The target was a toxin from Polymorphobacter.

Target sequence: MTRYILSPLARADLDNIWEHTTKRWDDDQAETYLRMIQAAIDAVAANPRLGRLYDKVRAGYRRYRAGSHLIMYRETSDAIDIVRVLHEKMDIGSHLPDLS

Starting nanobody, numbered sequentially rather than by an antibody scheme: QVKLQESGGGLVQPGESLTLSCAVSVRGSRYYILGWYRQAPGKQREMVASIAGDGSTDYLDSVKGRFTVSRDNTKNTVKLQMNSLKPEDTAIYYCNARHAFTILRRDYWGQGTQVTVSS

In silico complex, binder last:
Amino acid sequence: MTRYILSPLARADLDNIWEHTTKRWDDDQAETYLRMIQAAIDAVAANPRLGRLYDKVRAGYRRYRAGSHLIMYRETSDAIDIVRVLHEKMDIGSHLPDLS
Amino acid sequence: QVKLQESGGGLVQPGESLTLSCAVSVRGSRYYILGWYRQAPGKQREMVASIAGDGSTDYLDSVKGRFTVSRDNTKNTVKLQMNSLKPEDTAIYYCNARHAFTILRRDYWGQGTQVTVSS
């Protein structure tokens, strides 16, 4: 059984996605998008191997696509750490924190 | 941004009624769970009543049947009707808003309004 934790940066990412989508789309479209992101997070928490390994850039990271965003996460001893939720066009490596 | 402003607190006698009101400034208010919490001196803040966007409610057991929470999405207000007030209801009452999505969940709080029921 695997739970997830949203890092402070991931929480800020999600807040920004909500704000951007509600400005760009109507509220129902924004809700649909955020529900899809929630479902993607739940999916990787239930099966951490769903995301692709991102070891070439940062050891231990996996990424999982949710719409136009990538969920960047890593597995800890008893949870999934959701580290960032970044737009697919961003330079992902430069936005991952230096976690040790 | 979410902004909350309470009103309607005051000093009353046991058995009397008060209505608290909270003006909620938020985009897409129906996606927020609105509610009332209270904190008495020396005690932890506790949930008193909540109301979701679909109108479903939840209450602290000790206020069930005496307090009624309601919301008006047209005016963006949430109200707490407090009947049969008791000295134990004395507290600062806080309006709260929380986004319904778990991944967006944060608590937003008003400044509080004092309710005092004389003993």

All structures and binding outcomes here were computed, and none was measured.

## Mutant 1

Phe101→Leu/Arg106→Gln changed CDR3, where Phe101 lay against target Glu31, Leu34 and Arg35, and Arg106 formed a salt bridge with target Asp15. The mutant was predicted to outbind the starting design and became the reference. Leu101 kept target Leu34 and Arg35, while Gln106 and binder Tyr32 hydrogen-bonded to target Trp18. Engaging that ring may have outweighed the lost salt bridge.

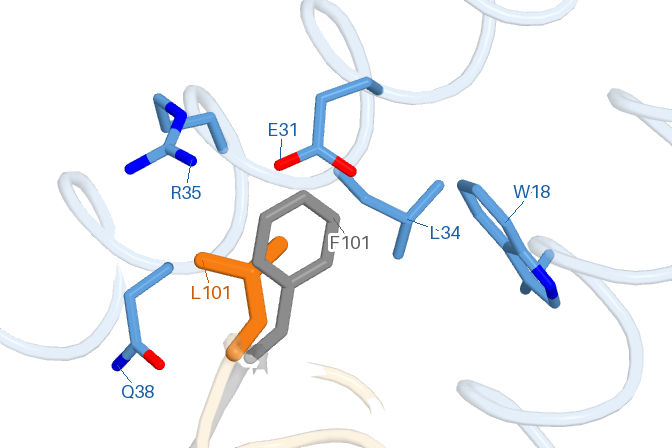
Phe101→Leu near target Glu31, Leu34 and Arg35, with the old side chain gray, the new one orange and target residues blue. Throughout, dashed lines are the polar contacts of just the one model drawn; the text goes by what most predictions agree on, which may be fewer bonds.

## Mutant 2

Gly28→Val/Arg105→Tyr altered a CDR1 glycine whose backbone bonded to target Asp27 and a CDR3 arginine touching target Arg11 and Asp15. The model suggested weaker binding than the reference. Val28 had no stable contact, and Tyr105 kept only a backbone bond to target Asp15. Replacing flexible glycine may have strained CDR1.

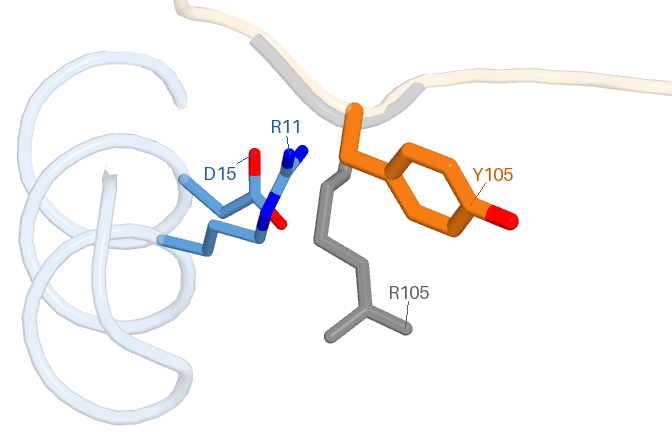
Arg105→Tyr beside target Arg11 and Asp15.

## Mutant 3

Tyr32→Trp/Leu101→Tyr enlarged a CDR1 residue hydrogen-bonded to target Trp18 and a CDR3 residue resting on target Leu34 and Arg35. In silico, affinity declined sharply. No reliable binding geometry emerged, so crowding by either ring was only a possible explanation.

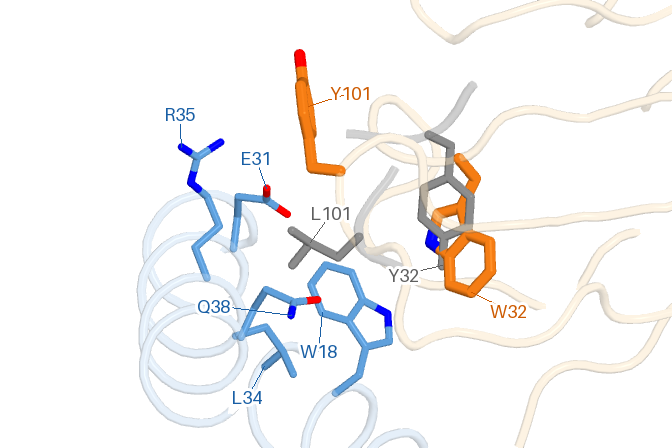
Leu101→Tyr and Tyr32→Trp with target Trp18, Leu34 and Arg35.

## Mutant 4

Ala100→Ser/Thr102→Pro replaced an alanine without lasting target contact and a threonine hydrogen-bonded to target Gln38. Predicted binding stayed about level, and the reference was retained. Ser100 remained unengaged, while Pro102 leaned against target Gln38, perhaps making up for the hydrogen bond.

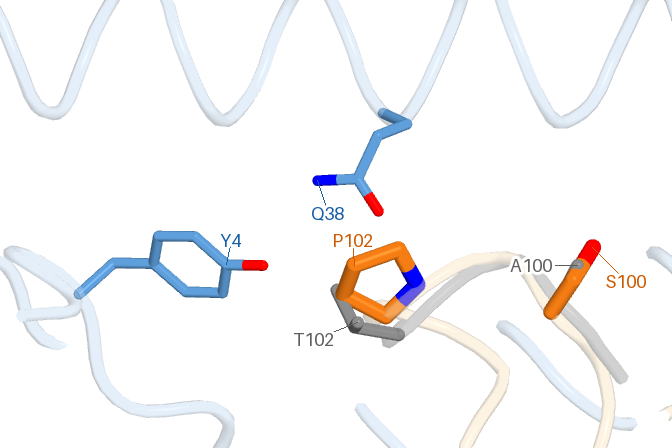
Thr102→Pro and Ala100→Ser with target Tyr4 and Gln38.

## Mutant 5

Ser29→Phe/Tyr31→Ser changed CDR1, where Ser29 had no persistent contact and Tyr31 lay across target Asp27, Asp28 and Glu31, hydrogen-bonding to Asp28. The modelled interaction was stronger, making this the reference. Phe29 only grazed target Asp27, whereas Ser31 sat against target Trp18 and bonded to target Glu31. A small hydroxyl side chain plausibly suited the space between ring and carboxylate, though its contribution was not isolated.

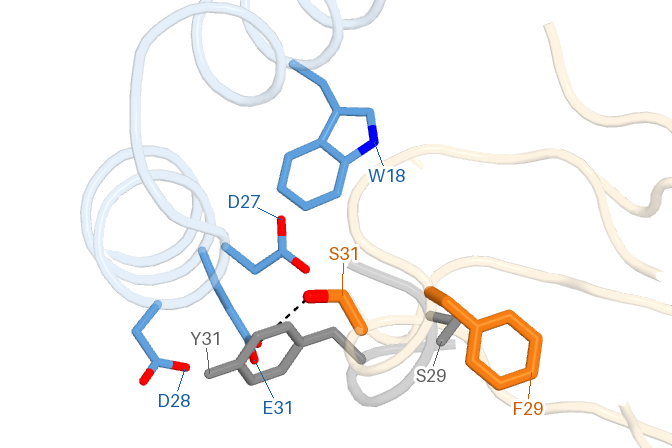
Tyr31→Ser and Ser29→Phe with target Trp18, Asp27, Asp28 and Glu31.

## Mutant 6

Leu101→Val/Leu104→Ile reshaped two CDR3 hydrophobes. Leu101 touched target Leu34 and Arg35, while Leu104 touched target Leu14, Trp18 and Leu34 and made a backbone bond to Arg11. The mutant was predicted to outbind the reference and replaced it. Val101 kept its partners, and Ile104 kept only the two leucines. Binder Ile103 now reached target Ile41, and binder Arg105 reached target Leu6, suggesting that the β-branched pair seated the loop better against the helices.

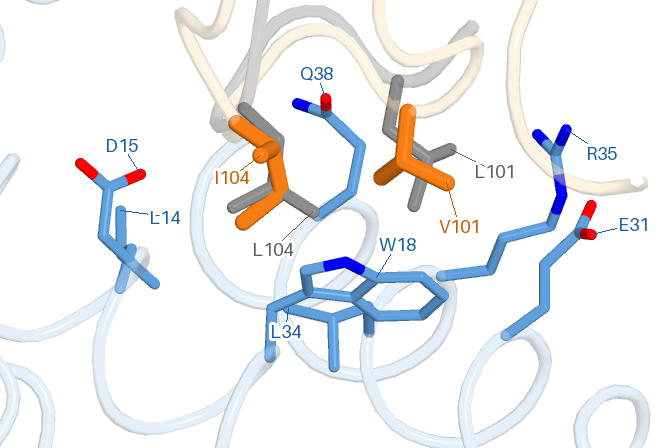
Leu104→Ile and Leu101→Val with target Leu14, Trp18, Leu34 and Arg35.

## Mutant 7

Ser31→Tyr/Ile104→Leu restored two original residues, replacing the serine beside target Trp18 and Glu31 and the isoleucine on target Leu14 and Leu34. This variant appeared in the model to bind much less strongly. Both restored residues touched more of the target, but binder Val101, Thr102 and Arg105 lost contacts with target Leu34, Gln38 and Leu6, respectively. Local gains apparently came at the expense of CDR3's fit.

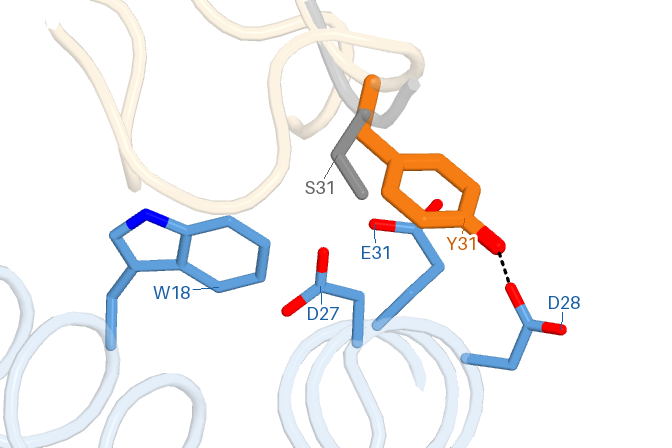
Ser31→Tyr with target Trp18, Asp27, Asp28 and Glu31.

## Mutant 8

Gly28→Gln/Ser31→Asp changed a glycine skimming target Trp18 and Asp27 and the serine bonded to target Glu31. Computed affinity fell far below the reference. The binder shifted, leaving Gln28 with only glancing contacts. Asp31 formed a salt bridge with target Arg35 but sat close to target Glu31, where like charges probably repelled.

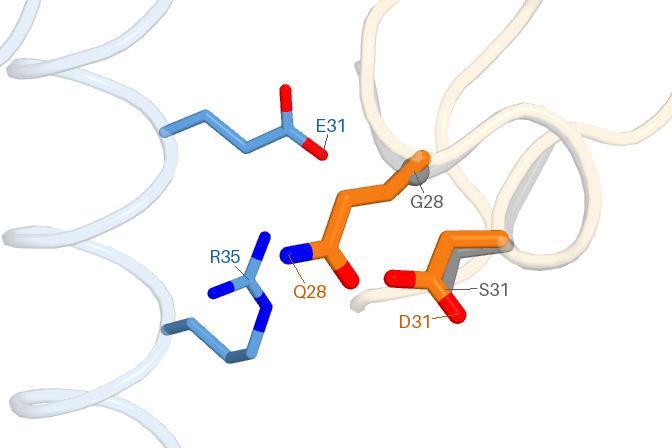
Ser31→Asp and Gly28→Gln near target Glu31 and Arg35, with the old binder overlaid on the new pose.

## Mutant 9

Arg27→Tyr/His99→Leu replaced the CDR1 arginine lying along target Thr22 and Lys23 and the CDR3 histidine against target Trp18. Predicted binding went down steeply. The model found no dependable placement for the binder, so contacts could not show which substitution mattered.

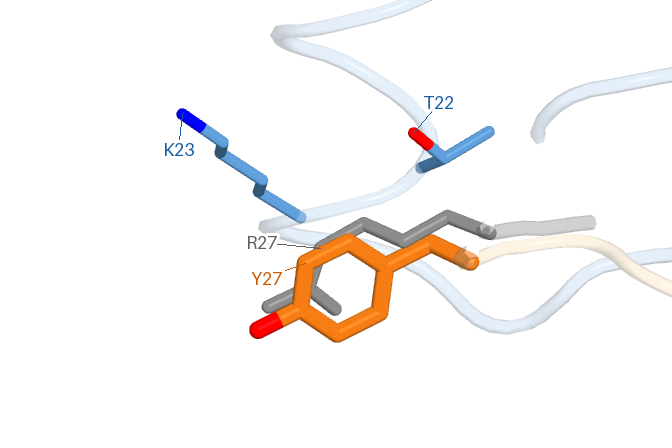
Arg27→Tyr beside target Thr22 and Lys23.

## Mutant 10

Arg27→Thr/Val101→Tyr shortened the side chain along target Thr22 and Lys23 and enlarged the one on target Leu34 and Arg35. The computed interaction was far weaker than the reference's, with no trustworthy pose. Both Tyr101 mutants had ended this way, hinting at limited room there, although each carried another substitution.

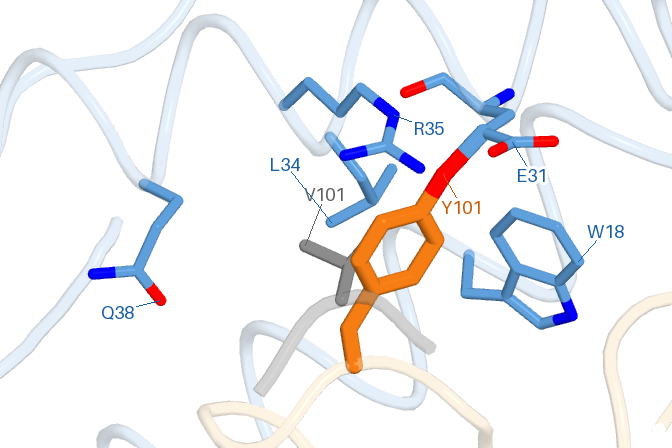
Val101→Tyr with target Glu31, Leu34 and Arg35.

## Mutant 11

Ser31→Phe/Arg105→Ser removed the hydroxyl bonded to target Glu31 and the long side chain against target Leu6 and Arg11. The mutant was predicted to underperform the reference badly. Phe31 covered target Asp27, Asp28 and Glu31 without hydrogen bonds, and Ser105 made only a backbone bond to target Arg11. Binder Tyr32 also left target Trp18. A nonpolar ring probably suited the acidic patch poorly.

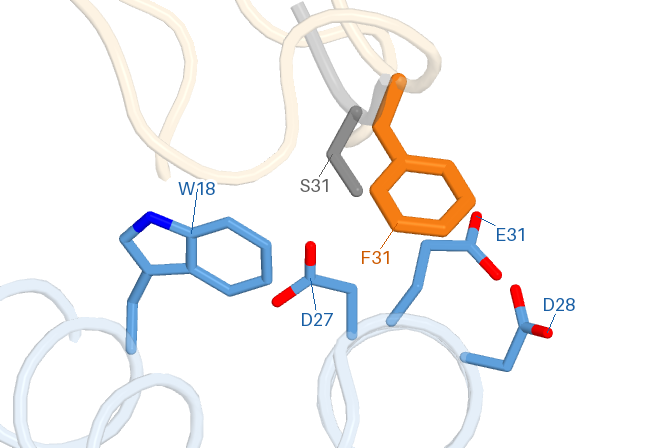
Ser31→Phe with target Trp18, Asp27, Asp28 and Glu31.

## Mutant 12

Arg27→Leu/Ser31→Gly changed the arginine on target Thr22 and Lys23 and the serine between target Trp18 and Glu31. Modelled binding seemed much weaker than the reference's. Both new residues scarcely reached the target, and the binder moved, pulling its Tyr32 and His99 off target Trp18. Smallness alone was probably insufficient at binder position 31.

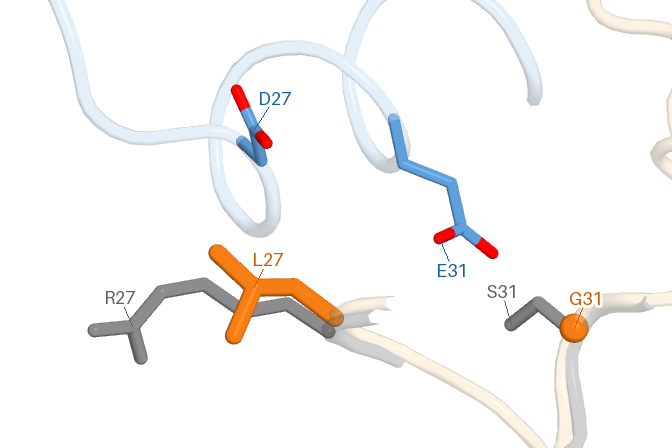
Arg27→Leu and Ser31→Gly near target Asp27 and Glu31, with the old binder overlaid on the new pose.

## Mutant 13

Phe29→Pro/Thr102→Glu replaced a ring brushing target Asp27 and a threonine doubly hydrogen-bonded to target Gln38. In silico, affinity dropped markedly. Pro29 made no lasting contact, while Glu102 bonded to target Tyr4 and kept the backbone link to Gln38. The pose changed and CDR1 lost contacts with target Trp18, Thr22 and Lys23, perhaps because proline distorted that loop or glutamate drew the binder aside.

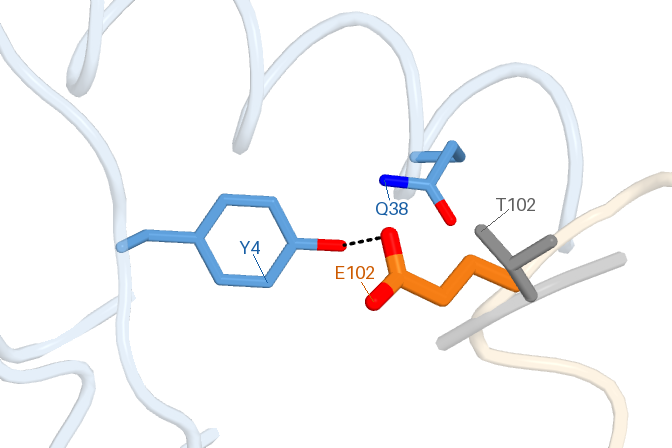
Thr102→Glu with target Tyr4 and Gln38.

## Mutant 14

Ile103→His/Arg105→Ile altered the isoleucine nestled among target Leu6, Leu14, Ile37, Gln38 and Ile41, and the arginine against target Leu6 and Arg11. Predicted binding went down substantially. In a shifted pose, His103 bonded to target Tyr4 and Gln38, while Ile105 took over target Leu34 from binder Val101 and Ile104. Polar histidine was likely a poor match for the hydrophobic pocket.

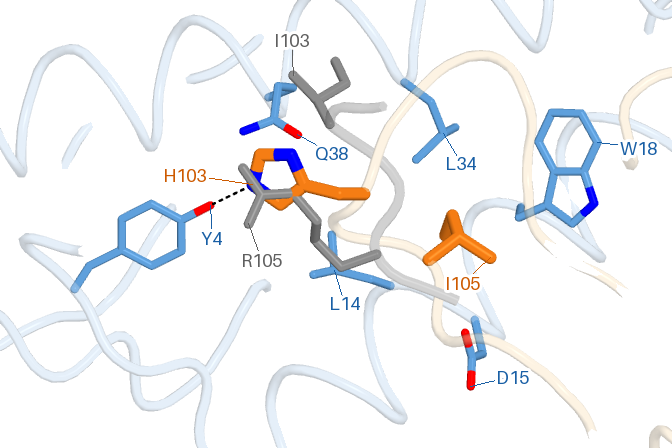
Ile103→His and Arg105→Ile with target Tyr4, Leu14, Leu34 and Gln38, the old binder overlaid on the new pose.

## Mutant 15

Ile104→Arg/Gln106→Asn changed the isoleucine on target Leu14 and Leu34 and a glutamine only lightly touching target Asp15 and Trp18. The modelled interaction was much weaker than the reference's. Arg104 kept both leucines, reached target Trp18 and formed a salt bridge with target Asp15, while Asn106 disengaged. As with Leu104, CDR3 lost contacts to target Gln38 and Leu6, suggesting that position 104 influenced how the loop sat.

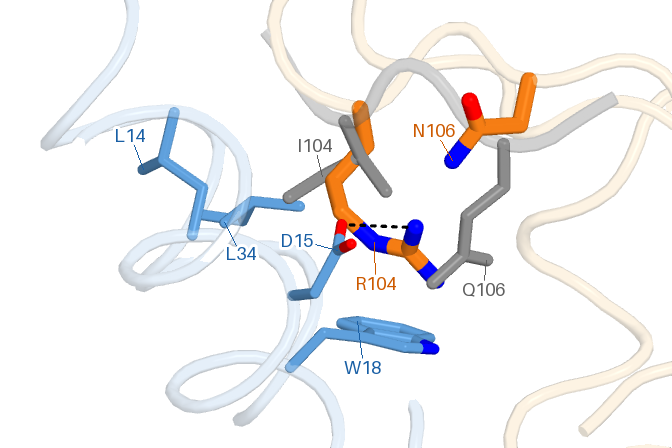
Ile104→Arg and Gln106→Asn with target Leu14, Asp15, Trp18 and Leu34.

## Mutant 16

Gly28→Lys/Tyr32→Thr replaced the glycine near target Trp18 and Asp27 and the tyrosine that lay against and bonded to Trp18. The mutant was predicted to fall well short of the reference. Lys28 formed salt bridges with target Asp28 and Glu31, but Thr32 held nothing, and the displaced CDR1 lost contacts with target Trp18, Thr22 and Lys23. Charge pairing apparently could not replace that hold.

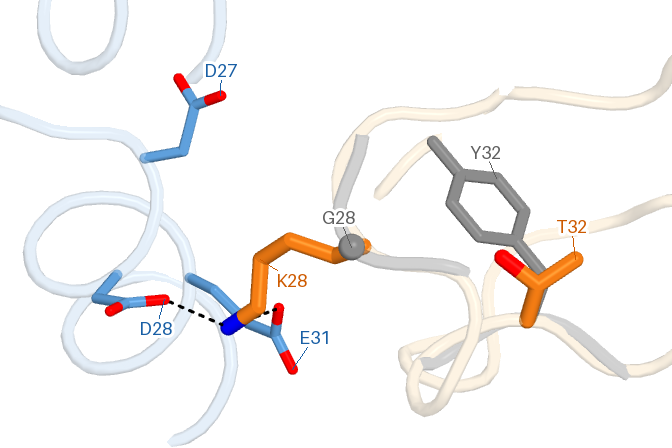
Gly28→Lys and Tyr32→Thr near target Asp27, Asp28 and Glu31, with the old binder overlaid on the new pose.

## Mutant 17

Phe29→Tyr/Ala100→Met changed two peripheral residues, which brushed target Asp27 and Arg35, respectively. The model suggested weaker binding than the reference. Both replacements stayed marginal, and binder Ile103 gained target Leu34, so the contacts did not explain the decline.

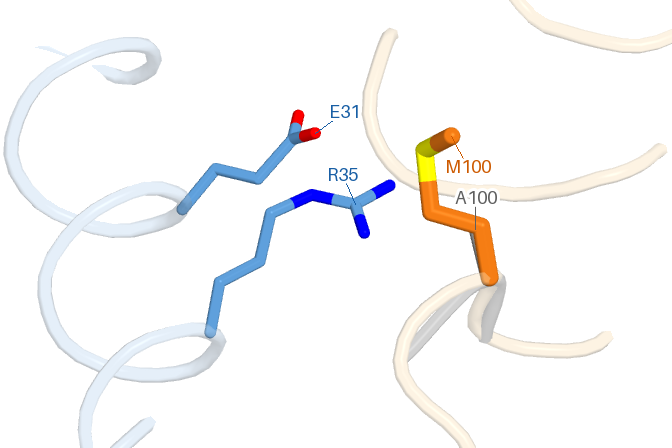
Ala100→Met near target Glu31 and Arg35.

## The final design and the target's preferences

Mutant 6 was the best overall, with a confidently modelled interface and much stronger predicted binding than the start. It carried Ser29→Phe/Tyr31→Ser/Phe101→Val/Leu104→Ile/Arg106→Gln.

Final sequence: QVKLQESGGGLVQPGESLTLSCAVSVRGFRSYILGWYRQAPGKQREMVASIAGDGSTDYLDSVKGRFTVSRDNTKNTVKLQMNSLKPEDTAIYYCNARHAVTIIRQDYWGQGTQVTVSS

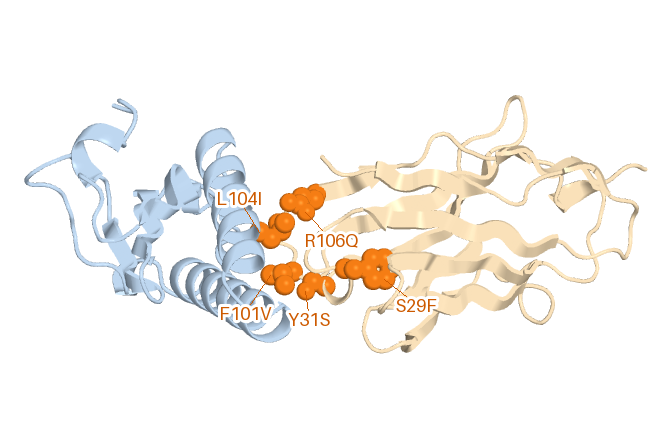
The final complex, with the target pale blue, the binder pale orange and side chains differing from the start as orange spheres.

Substitutions always came in pairs, so preferences at single positions remained inferences. The predictions favored compact aliphatic side chains in CDR3: Val101 on target Leu34 and Arg35, Ile103 among target Leu6, Leu14, Ile37 and Ile41, and Ile104 on target Leu14 and Leu34. Beside them, binder Thr102 bonded to target Gln38, though proline was tolerated, and the long Arg105 reached target Leu6 and Arg11.

They also favored surrounding target Trp18 with binder Tyr32, His99 and a small, polar Ser31 that bonded to target Glu31. Binder Arg27 lay along target Thr22 and Lys23, the untested Arg30 paired with target Asp28, and no replacement of binder Gly28 helped.

The predictions argued against tyrosine at binder position 101, a polar residue at 103, a longer side chain at 104, and an aromatic, acidic or absent side chain at 31. They did not favor new salt bridges that came at the cost of the hold on target Trp18 or the fit of CDR3.